A binder for this bacterial VOC domain-containing protein faces a mixed chemical problem. The site is a stretch of β-sheet with its adjoining loops, where methionines and aromatic rings lie close to charged and hydrogen-bonding side chains. Covering the oily groups is useful, but burying their polar neighbours without partners has a cost.

Target sequence: MRRIVPNIYSNDLEKSKGFYLDFLDMELAMDMGWVLTFVSKENPTAQISIFQNKDNAPLDNSTIFLSIEVSEIDSWHEKARQQKITIEYPITDEDWGVRRFFIKDPNGVTINLLSHLEG

Starting design, a 90-residue helical minibinder: SKERIEEVKKAFEKAKKKLLKEAKEFFPEDVVKKIEELIDQGNFDEAYKELEKAIEKVPADEKDEAKELLKGVRLLHALDNTIWFLEMQQ

The two are predicted to dock like this:
């Protein structure tokens, strides 16, 4: 398998730019006005495409979860606090060996930020 | 839509021609041909890696300019994903 690409609908592409560029520290690889693609600086196959939703219709992304593995999870948690992003699930060491917290992107997608615990 | 698919396909061909033209200014012909082959195979990960490897051999005062080519490979990858997604919705 060479690629898996989430395709997420949005009613506000500018808010998506703020979140994926300024919070997640991704790069904007493509902007065609009606679709944006963000990529990880560290892993070029880690891409997310955000599509403008038709007519700004009601949008329900509440069942979509993206797990994003990061290093230095506490720095990401502090960044979320500094940017006043609501913490939907508090930073927690889980029994199966990860440290994680949840936030939402501007489109209602749950973002599971996680790091693996040592040992 | 068919119009959006053609728009993205045109953008892909334009971006591919630009990337390969600019790559010829920094790299030997055999390197550029290898990158083109990987792009034509849809193997953007390996194209990116080959380009990174080639950039390491560029003189230090030209490396920042050569590194901009990596953005071209990422753009091609994103355009190809978008074509794939739009065609699946037809």
């Amino acid at each position: 398998m060479r690629r898996i690409v989430p395709n997420i609908y949005s009613n506000d592409l500018e808010k998506s730019k703020g979140f994926y560029l300024d919070f997640l520290d991704m790069e904007l690889a493509m902007d065609m006005g009606w679709v944006l693609t963000f990529v990880s600086k560290e892993n070029p196959t880690a891409q997310i495409s955000i599509f403008q939703n038709k007519d700004n219709a009601p949008l329900d992304n509440s069942t979509i979860f993206l797990s994003i593995e990061v290093s230095e999870i506490d720095s990401w948690h502090e960044k979320a606090r500094q940017q006043k992003i609501t913490i939907e699930y508090p930073i927690t060491d889980e029994d199966w060996g990860v440290r994680r917290f949840f936030i939402k992107d501007p489109n209602g997608v749950t973002i599971n930020l996680l790091s693996h615990l040592e040992g | 839509s068919k119009e959006r698919i053609e728009e993205v396909k045109k953008a892909f061909e334009k971006a591919k021609k630009k990337l390969l033209k600019e790559a010829k200014e920094f790299f030997p012909e055999d390197v550029v041909k290898k990158i083109e082959e990987l792009i034509d195979q849809g193997n953007f990960d390996e194209a990116y890696k080959e380009l990174e490897k080639a950039i390491e051999k560029v003189p230090a005062d030209e490396k920042d300019e050569a590194k901009e080519l990596l953005k071209g490979v990422r753009l091609l990858h994103a355009l190809d994903n978008t074509i794939w997604f739009l065609e699946m919705q037809q």

All structures and binding changes here are computed rather than measured. Each swap alters the binder and is made on the working design, the best one so far.

## Trial 1: position 4

Is the R4→W variant worth pursuing for binding?

Result: No, it is predicted to bind worse. R4, on the binder's helix 1, rests against target W34. The new tryptophan cannot be placed reliably, so contacts do not explain the loss. The starting sequence remains the working design.

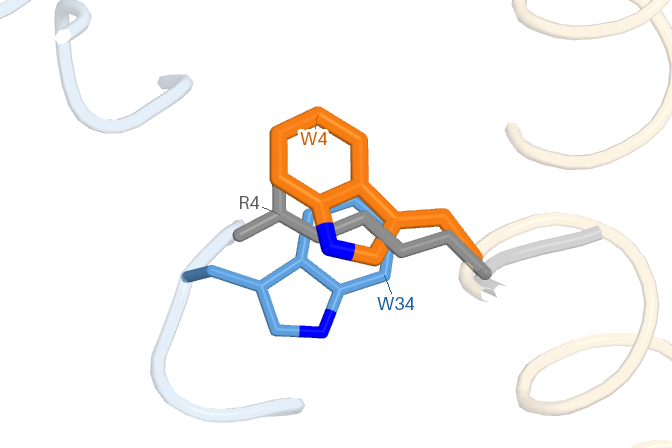
R4→W near target W34, with the old side chain in gray, the new one in orange and the target in blue. The close-ups each come from a single predicted structure, whose polar contacts are dashed; the discussion ignores those that don't recur across predictions.

## Trial 2: positions 48 and 75

In which direction, if any, does Y48→F/L75→S move binding?

Result: Downward: modelled binding deteriorates. On helix 3, either ring at 48 lies against target P44. On helix 4, serine trades leucine's contact with target M30 for a hydrogen bond to the target's A29 backbone. Lost nonpolar cover may be the cost, but the swaps are not separated, and the pair is dropped.

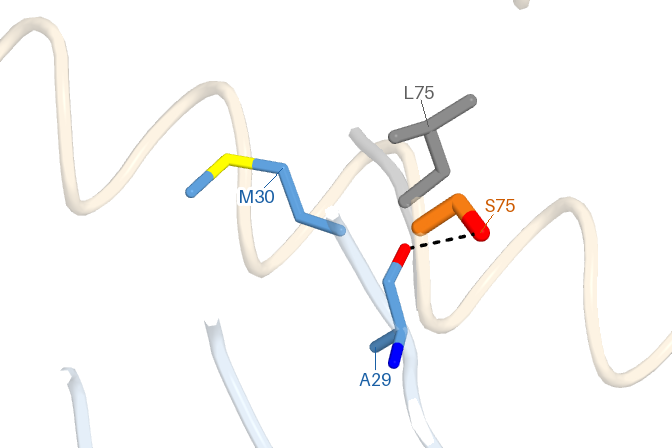
L75→S beside target A29 and M30.

## Trial 3: positions 48 and 77

Is Y48→F/H77→L affinity-enhancing, affinity-reducing or neutral?

Result: Strongly affinity-enhancing, by prediction. Binder F48 keeps target P44 and adds T45. On helix 4, H77 meets only target T45, whereas L77 fits against R3, T45 and Q47, plausibly because leucine suits the carbon portions of these polar residues.

The nearby polar network also shifts. Binder D45 replaces D80 as the salt-bridge partner of target R3, and binder N81 hydrogen-bonds to target N7 instead of R3 and Q47. Neither swap can be credited alone, and both enter the working design.

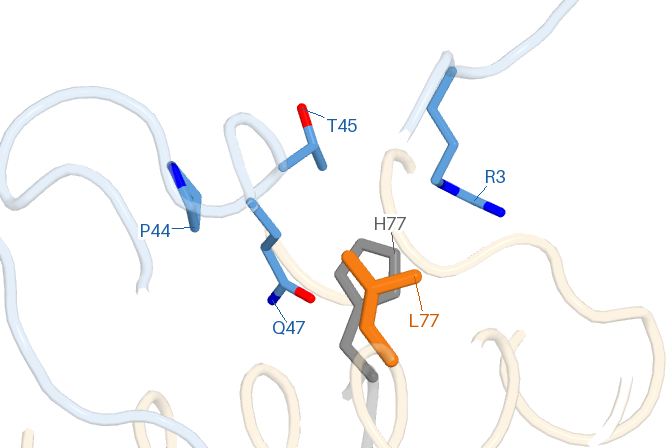
H77→L among target R3, P44, T45 and Q47.

## Trial 4: position 75

Is the L75→F variant worse at binding than the working design?

Result: No, their predicted binding is comparable. Leucine and phenylalanine both lean on target M30, and the larger ring finds no additional partner. Either nonpolar group seems adequate beside this flexible methionine. L75 stays.

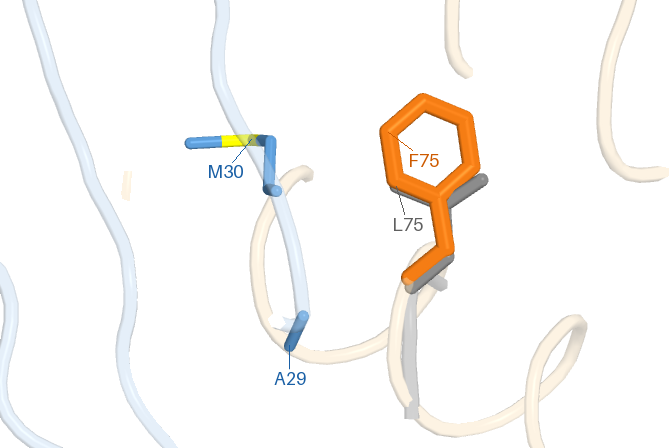
L75→F next to target A29 and M30.

## Trial 5: positions 7 and 86

Would E7→K/L86→P help or hurt the interaction?

Result: It is expected to hurt. On helix 1, E7 lies against target M32, which lysine only grazes. On helix 4, proline gives up leucine's contact with target W34. Proline also lacks the backbone NH that helices rely on, though either swap could be responsible. Neither is kept.

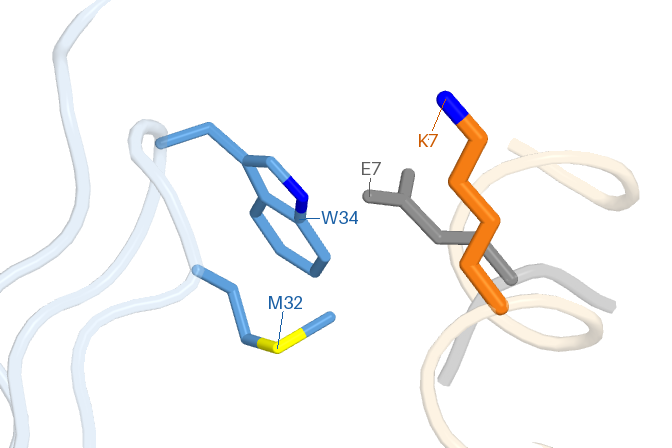
E7→K with target M32 and W34.

## Trial 6: position 74

Is the R74→L variant a stronger binder?

Result: No, it is modelled as a weaker one. R74, on helix 4, forms a salt bridge with target E27 and a backbone hydrogen bond with target Q47. The leucine variant loses both and touches target P44 instead. That nonpolar contact apparently cannot repay the polar ones, so R74 remains.

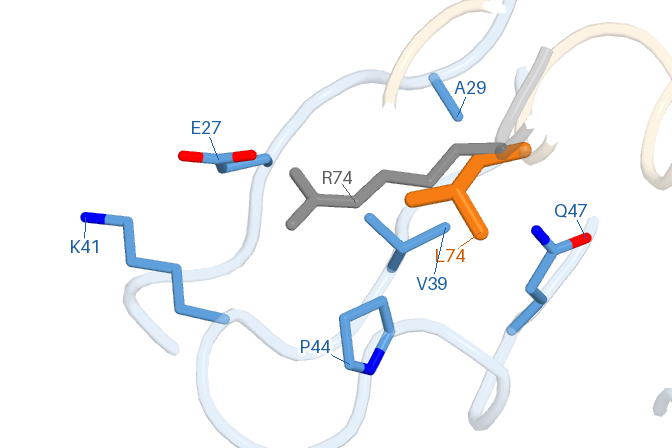
R74→L amid target E27, A29, V39, K41, P44 and Q47.

## Trial 7: position 8

Is V8→L worth pursuing for binding?

Result: No, computed binding is worse. Both side chains reach from helix 1 to target M32 and W34, while binder T82 shifts from target W34 to V35. The extra bulk may nudge the fit, but the contacts offer no clear explanation. V8 is retained.

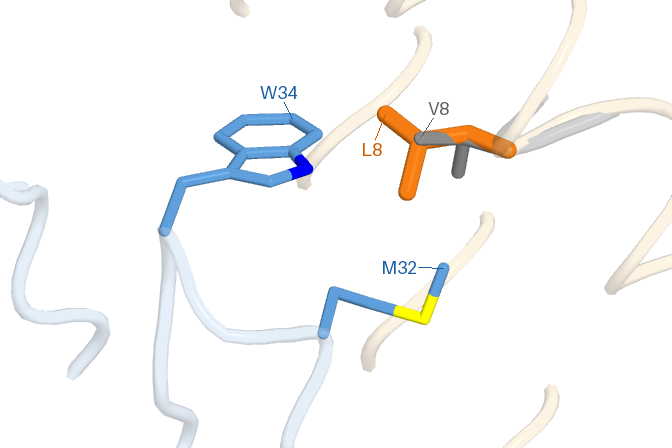
V8→L alongside target M32 and W34.

## Trial 8: position 81

Which way, if at all, does binding move with N81→H?

Result: Sharply downward, in the prediction. Like asparagine, histidine on helix 4 touches target V5 and hydrogen-bonds to N7. The losses lie elsewhere: binder N43 leaves target R2, and binder F44 and D45 lose their packing and salt bridge with target R3. Perhaps the ring fits only by unsettling its surroundings. N81 stays.

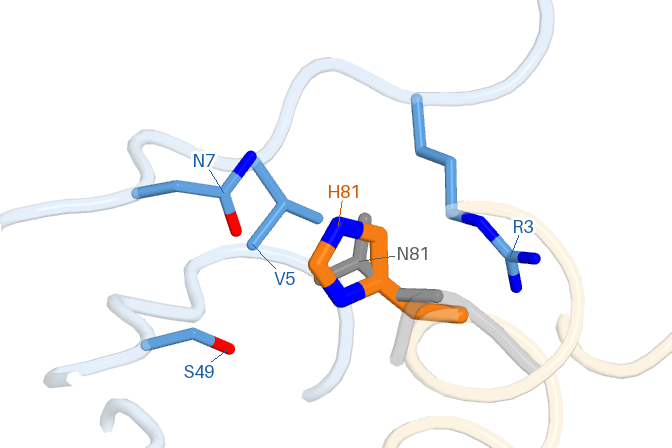
N81→H among target R3, V5, N7 and S49.

## Trial 9: position 45

Does D45→E count as affinity-enhancing, affinity-reducing or neutral?

Result: Affinity-enhancing, as modelled. On helix 3, D45 makes a salt bridge with target R3. Glutamate preserves it and also settles against target R2 and T45, although binder F44 slips from that same R3. One more methylene seems to add packing without sacrificing the charge pair. E45 joins F48 and L77 in the working design.

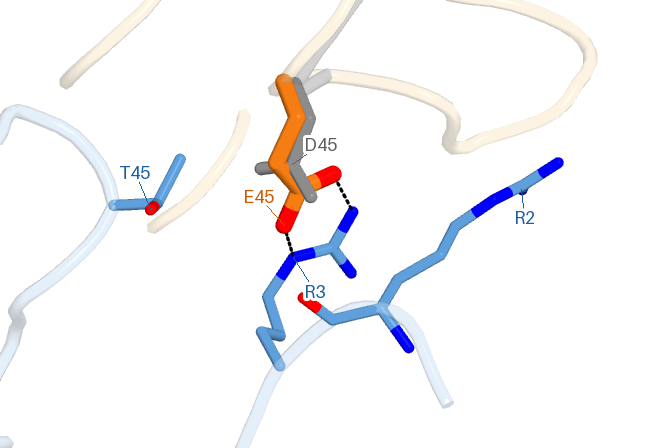
D45→E with target R2, R3 and T45.

## Trial 10: positions 45 and 85

Does E45→Q/F85→Y bind worse than the working design?

Result: Yes, it is predicted to be far worse. Neutral Q45 loses the salt bridge to target R3 and the contact with R2, and only brushes T45. On helix 4, Y85 keeps phenylalanine's contacts with target N7, Y9 and F51 and adds a hydrogen bond to Y9. The missing charge is a likely culprit, but tyrosine's own effect is unknown. Both are discarded.

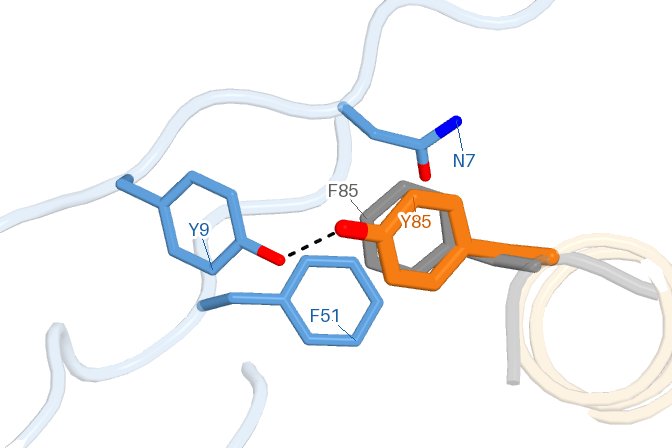
F85→Y beside target N7, Y9 and F51.

## Trial 11: positions 74 and 86

Would R74→F/L86→M help or hurt binding?

Result: Hurt, and by a large computed margin. F74 lies against target V39 and P44 and keeps the backbone hydrogen bond with Q47, but loses the salt bridge to E27. M86 touches target W34 as leucine does. The parallel with trial 6 points toward the lost charge pair, without clearing methionine. Neither swap carries forward.

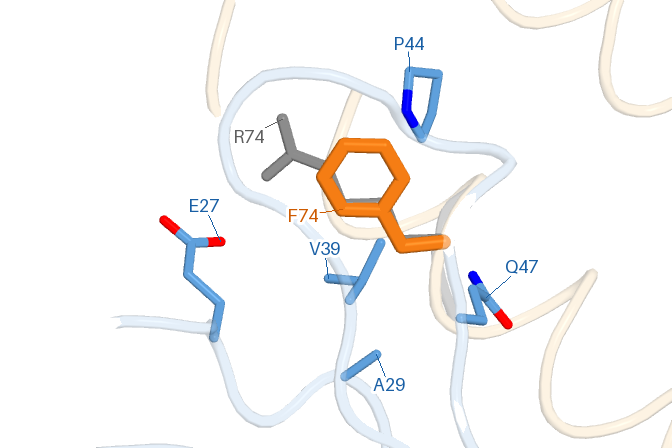
R74→F amid target E27, A29, V39, P44 and Q47.

## Trial 12: positions 7 and 83

Does E7→S/I83→G make a stronger binder?

Result: No, its predicted binding is much weaker. The short serine nearly loses glutamate's contact with target M32. Position 83 has no consistent target partner before or after, but glycine there may loosen helix 4, which carries much of the interface. The effects cannot be separated, and the pair is set aside.

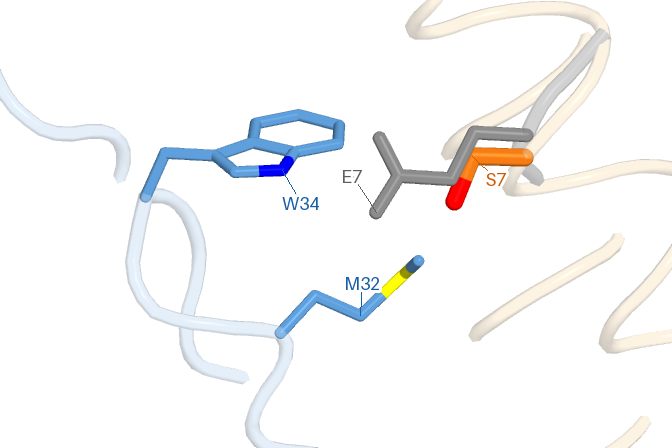
E7→S near target M32 and W34.

## Trial 13: positions 44 and 79

Is the F44→L/L79→V variant worth pursuing?

Result: No, it is expected to bind far worse. Position 44, on helix 3, skims target R3 either way, and position 79, on helix 4, still meets target M30. However, binder Q41 and G42 lose backbone hydrogen bonds with target R2 and R3. The smaller side chains may support the binder's fold less well, since their direct contacts explain little. F44 and L79 stay.

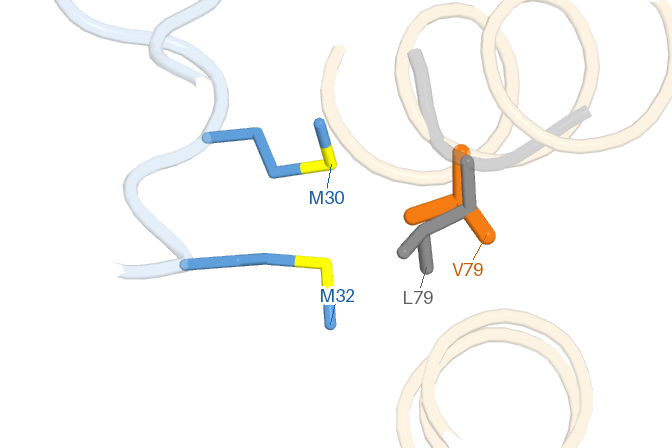
L79→V next to target M30 and M32.

## Trial 14: position 89

In which direction, if any, does Q89→N shift binding?

Result: Downward: modelled binding falls steeply. Near the end of helix 4, Q89 hydrogen-bonds to target Y9. Asparagine offers the same amide one carbon shorter and holds no lasting contact, suggesting that reach matters. Binder E45 also loses its links to target R3 and T45. Q89 is kept.

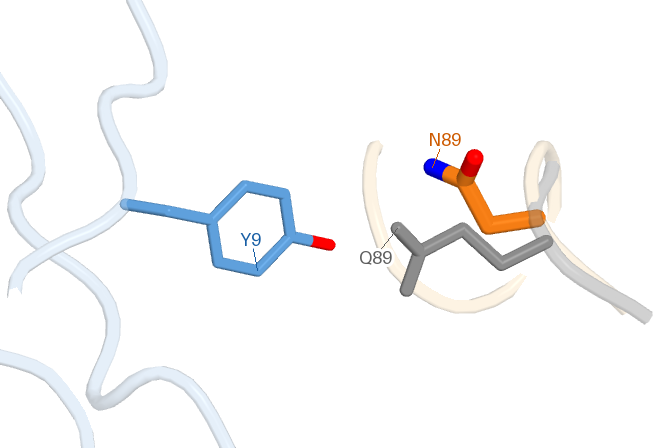
Q89→N with target Y9.

## Trial 15: positions 7 and 45

Is E7→Y/E45→S affinity-enhancing, affinity-reducing or neutral?

Result: Strongly affinity-reducing, as computed. Y7 maintains the contact with target M32. S45, small and uncharged, cannot form glutamate's salt bridge with target R3 and scarcely reaches R2 and T45. Binder D80 picks up the bridge, apparently without making up the difference. Position 45 is the likelier cause, and neither swap is adopted.

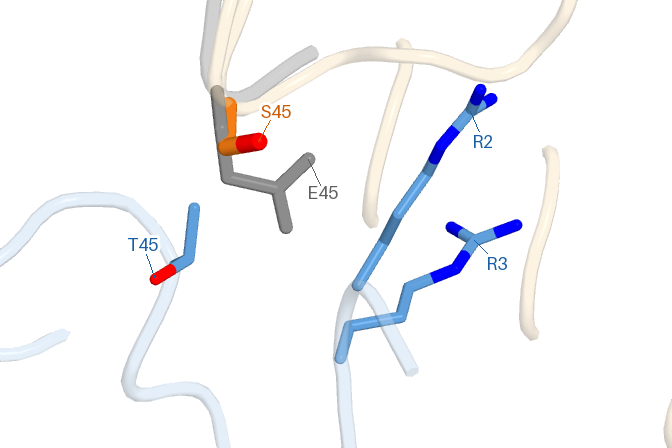
E45→S beside target R2, R3 and T45.

## Trial 16: positions 41 and 45

Is Q41→W/E45→G worse at binding than the working design?

Result: Yes, far worse by prediction. On helix 2, W41 retains the backbone hydrogen bond with target R2. G45 has no side chain to engage target R2 or R3 and is left with a faint touch on T45. This echoes the other losses of E45, although each comes with a second swap. The working design is unchanged.

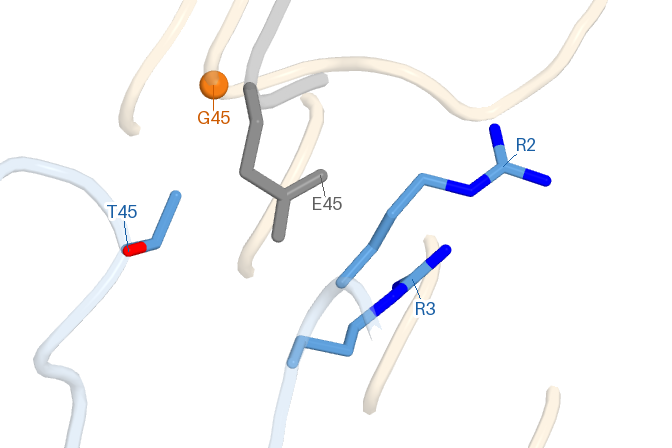
E45→G near target R2, R3 and T45.

## Trial 17: position 77

Would L77→E help or hurt the interaction?

Result: It is predicted to hurt greatly. Glutamate gains a salt bridge with target R3 and a hydrogen bond to Q47, but loses leucine's contact with T45. Meanwhile, binder E45 and G42 lose their own bonds to target R3. The new acid may compete for that arginine while paying to shed water. L77 stays.

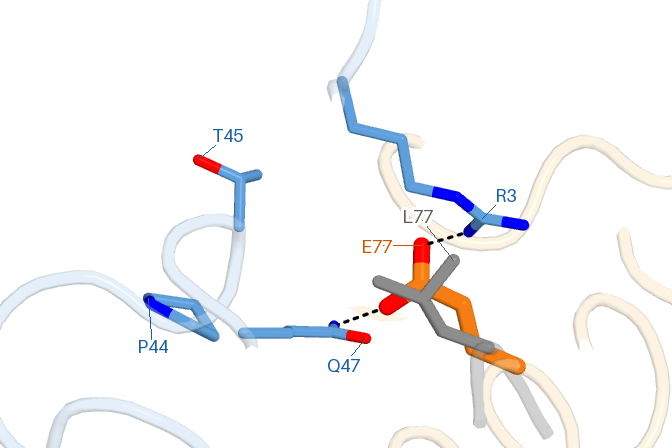
L77→E among target R3, P44, T45 and Q47.

## What this target wants

The overall best is the design from trial 9, carrying D45→E/Y48→F/H77→L, and it is predicted to bind far better than the start.

Final sequence: SKERIEEVKKAFEKAKKKLLKEAKEFFPEDVVKKIEELIDQGNFEEAFKELEKAIEKVPADEKDEAKELLKGVRLLLALDNTIWFLEMQQ

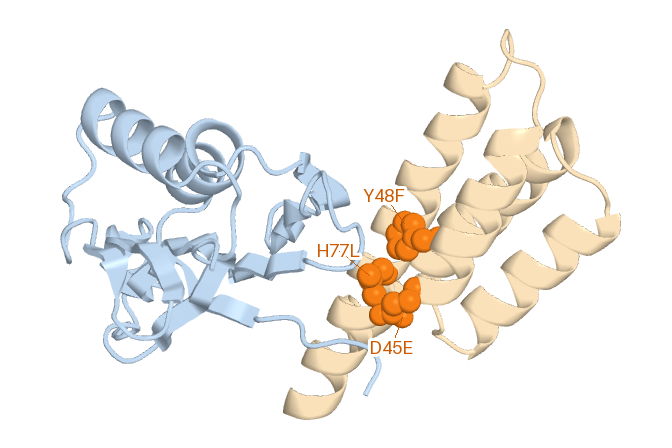
The whole final complex, with the target in pale blue, the binder in pale orange and the side chains from D45→E/Y48→F/H77→L as orange spheres.

The predictions favor a binder that lays helix 4 across the sheet, with nonpolar L75, A78 and L79 over target M30, F85 against target N7, Y9 and F51, and L86 on target W34. Helix 1 adds cover for target M32 and W34. Around target P44 and T45, binder F48 and L77 are favored as a pair.

The favored polar contacts depend on both charge and length: glutamate at binder position 45 for target R3, arginine at 74 for target E27, a compact asparagine at 81 for target N7, and glutamine at 89 to reach target Y9.

The same predictions argue against an acid at binder position 77, a nonpolar residue at 74, a shorter amide at 89, tryptophan at 4 and added bulk at 8 or 81. Less directly, paired swaps warn against removing the charge at 45, trimming nonpolar side chains, or putting proline or glycine in helix 4.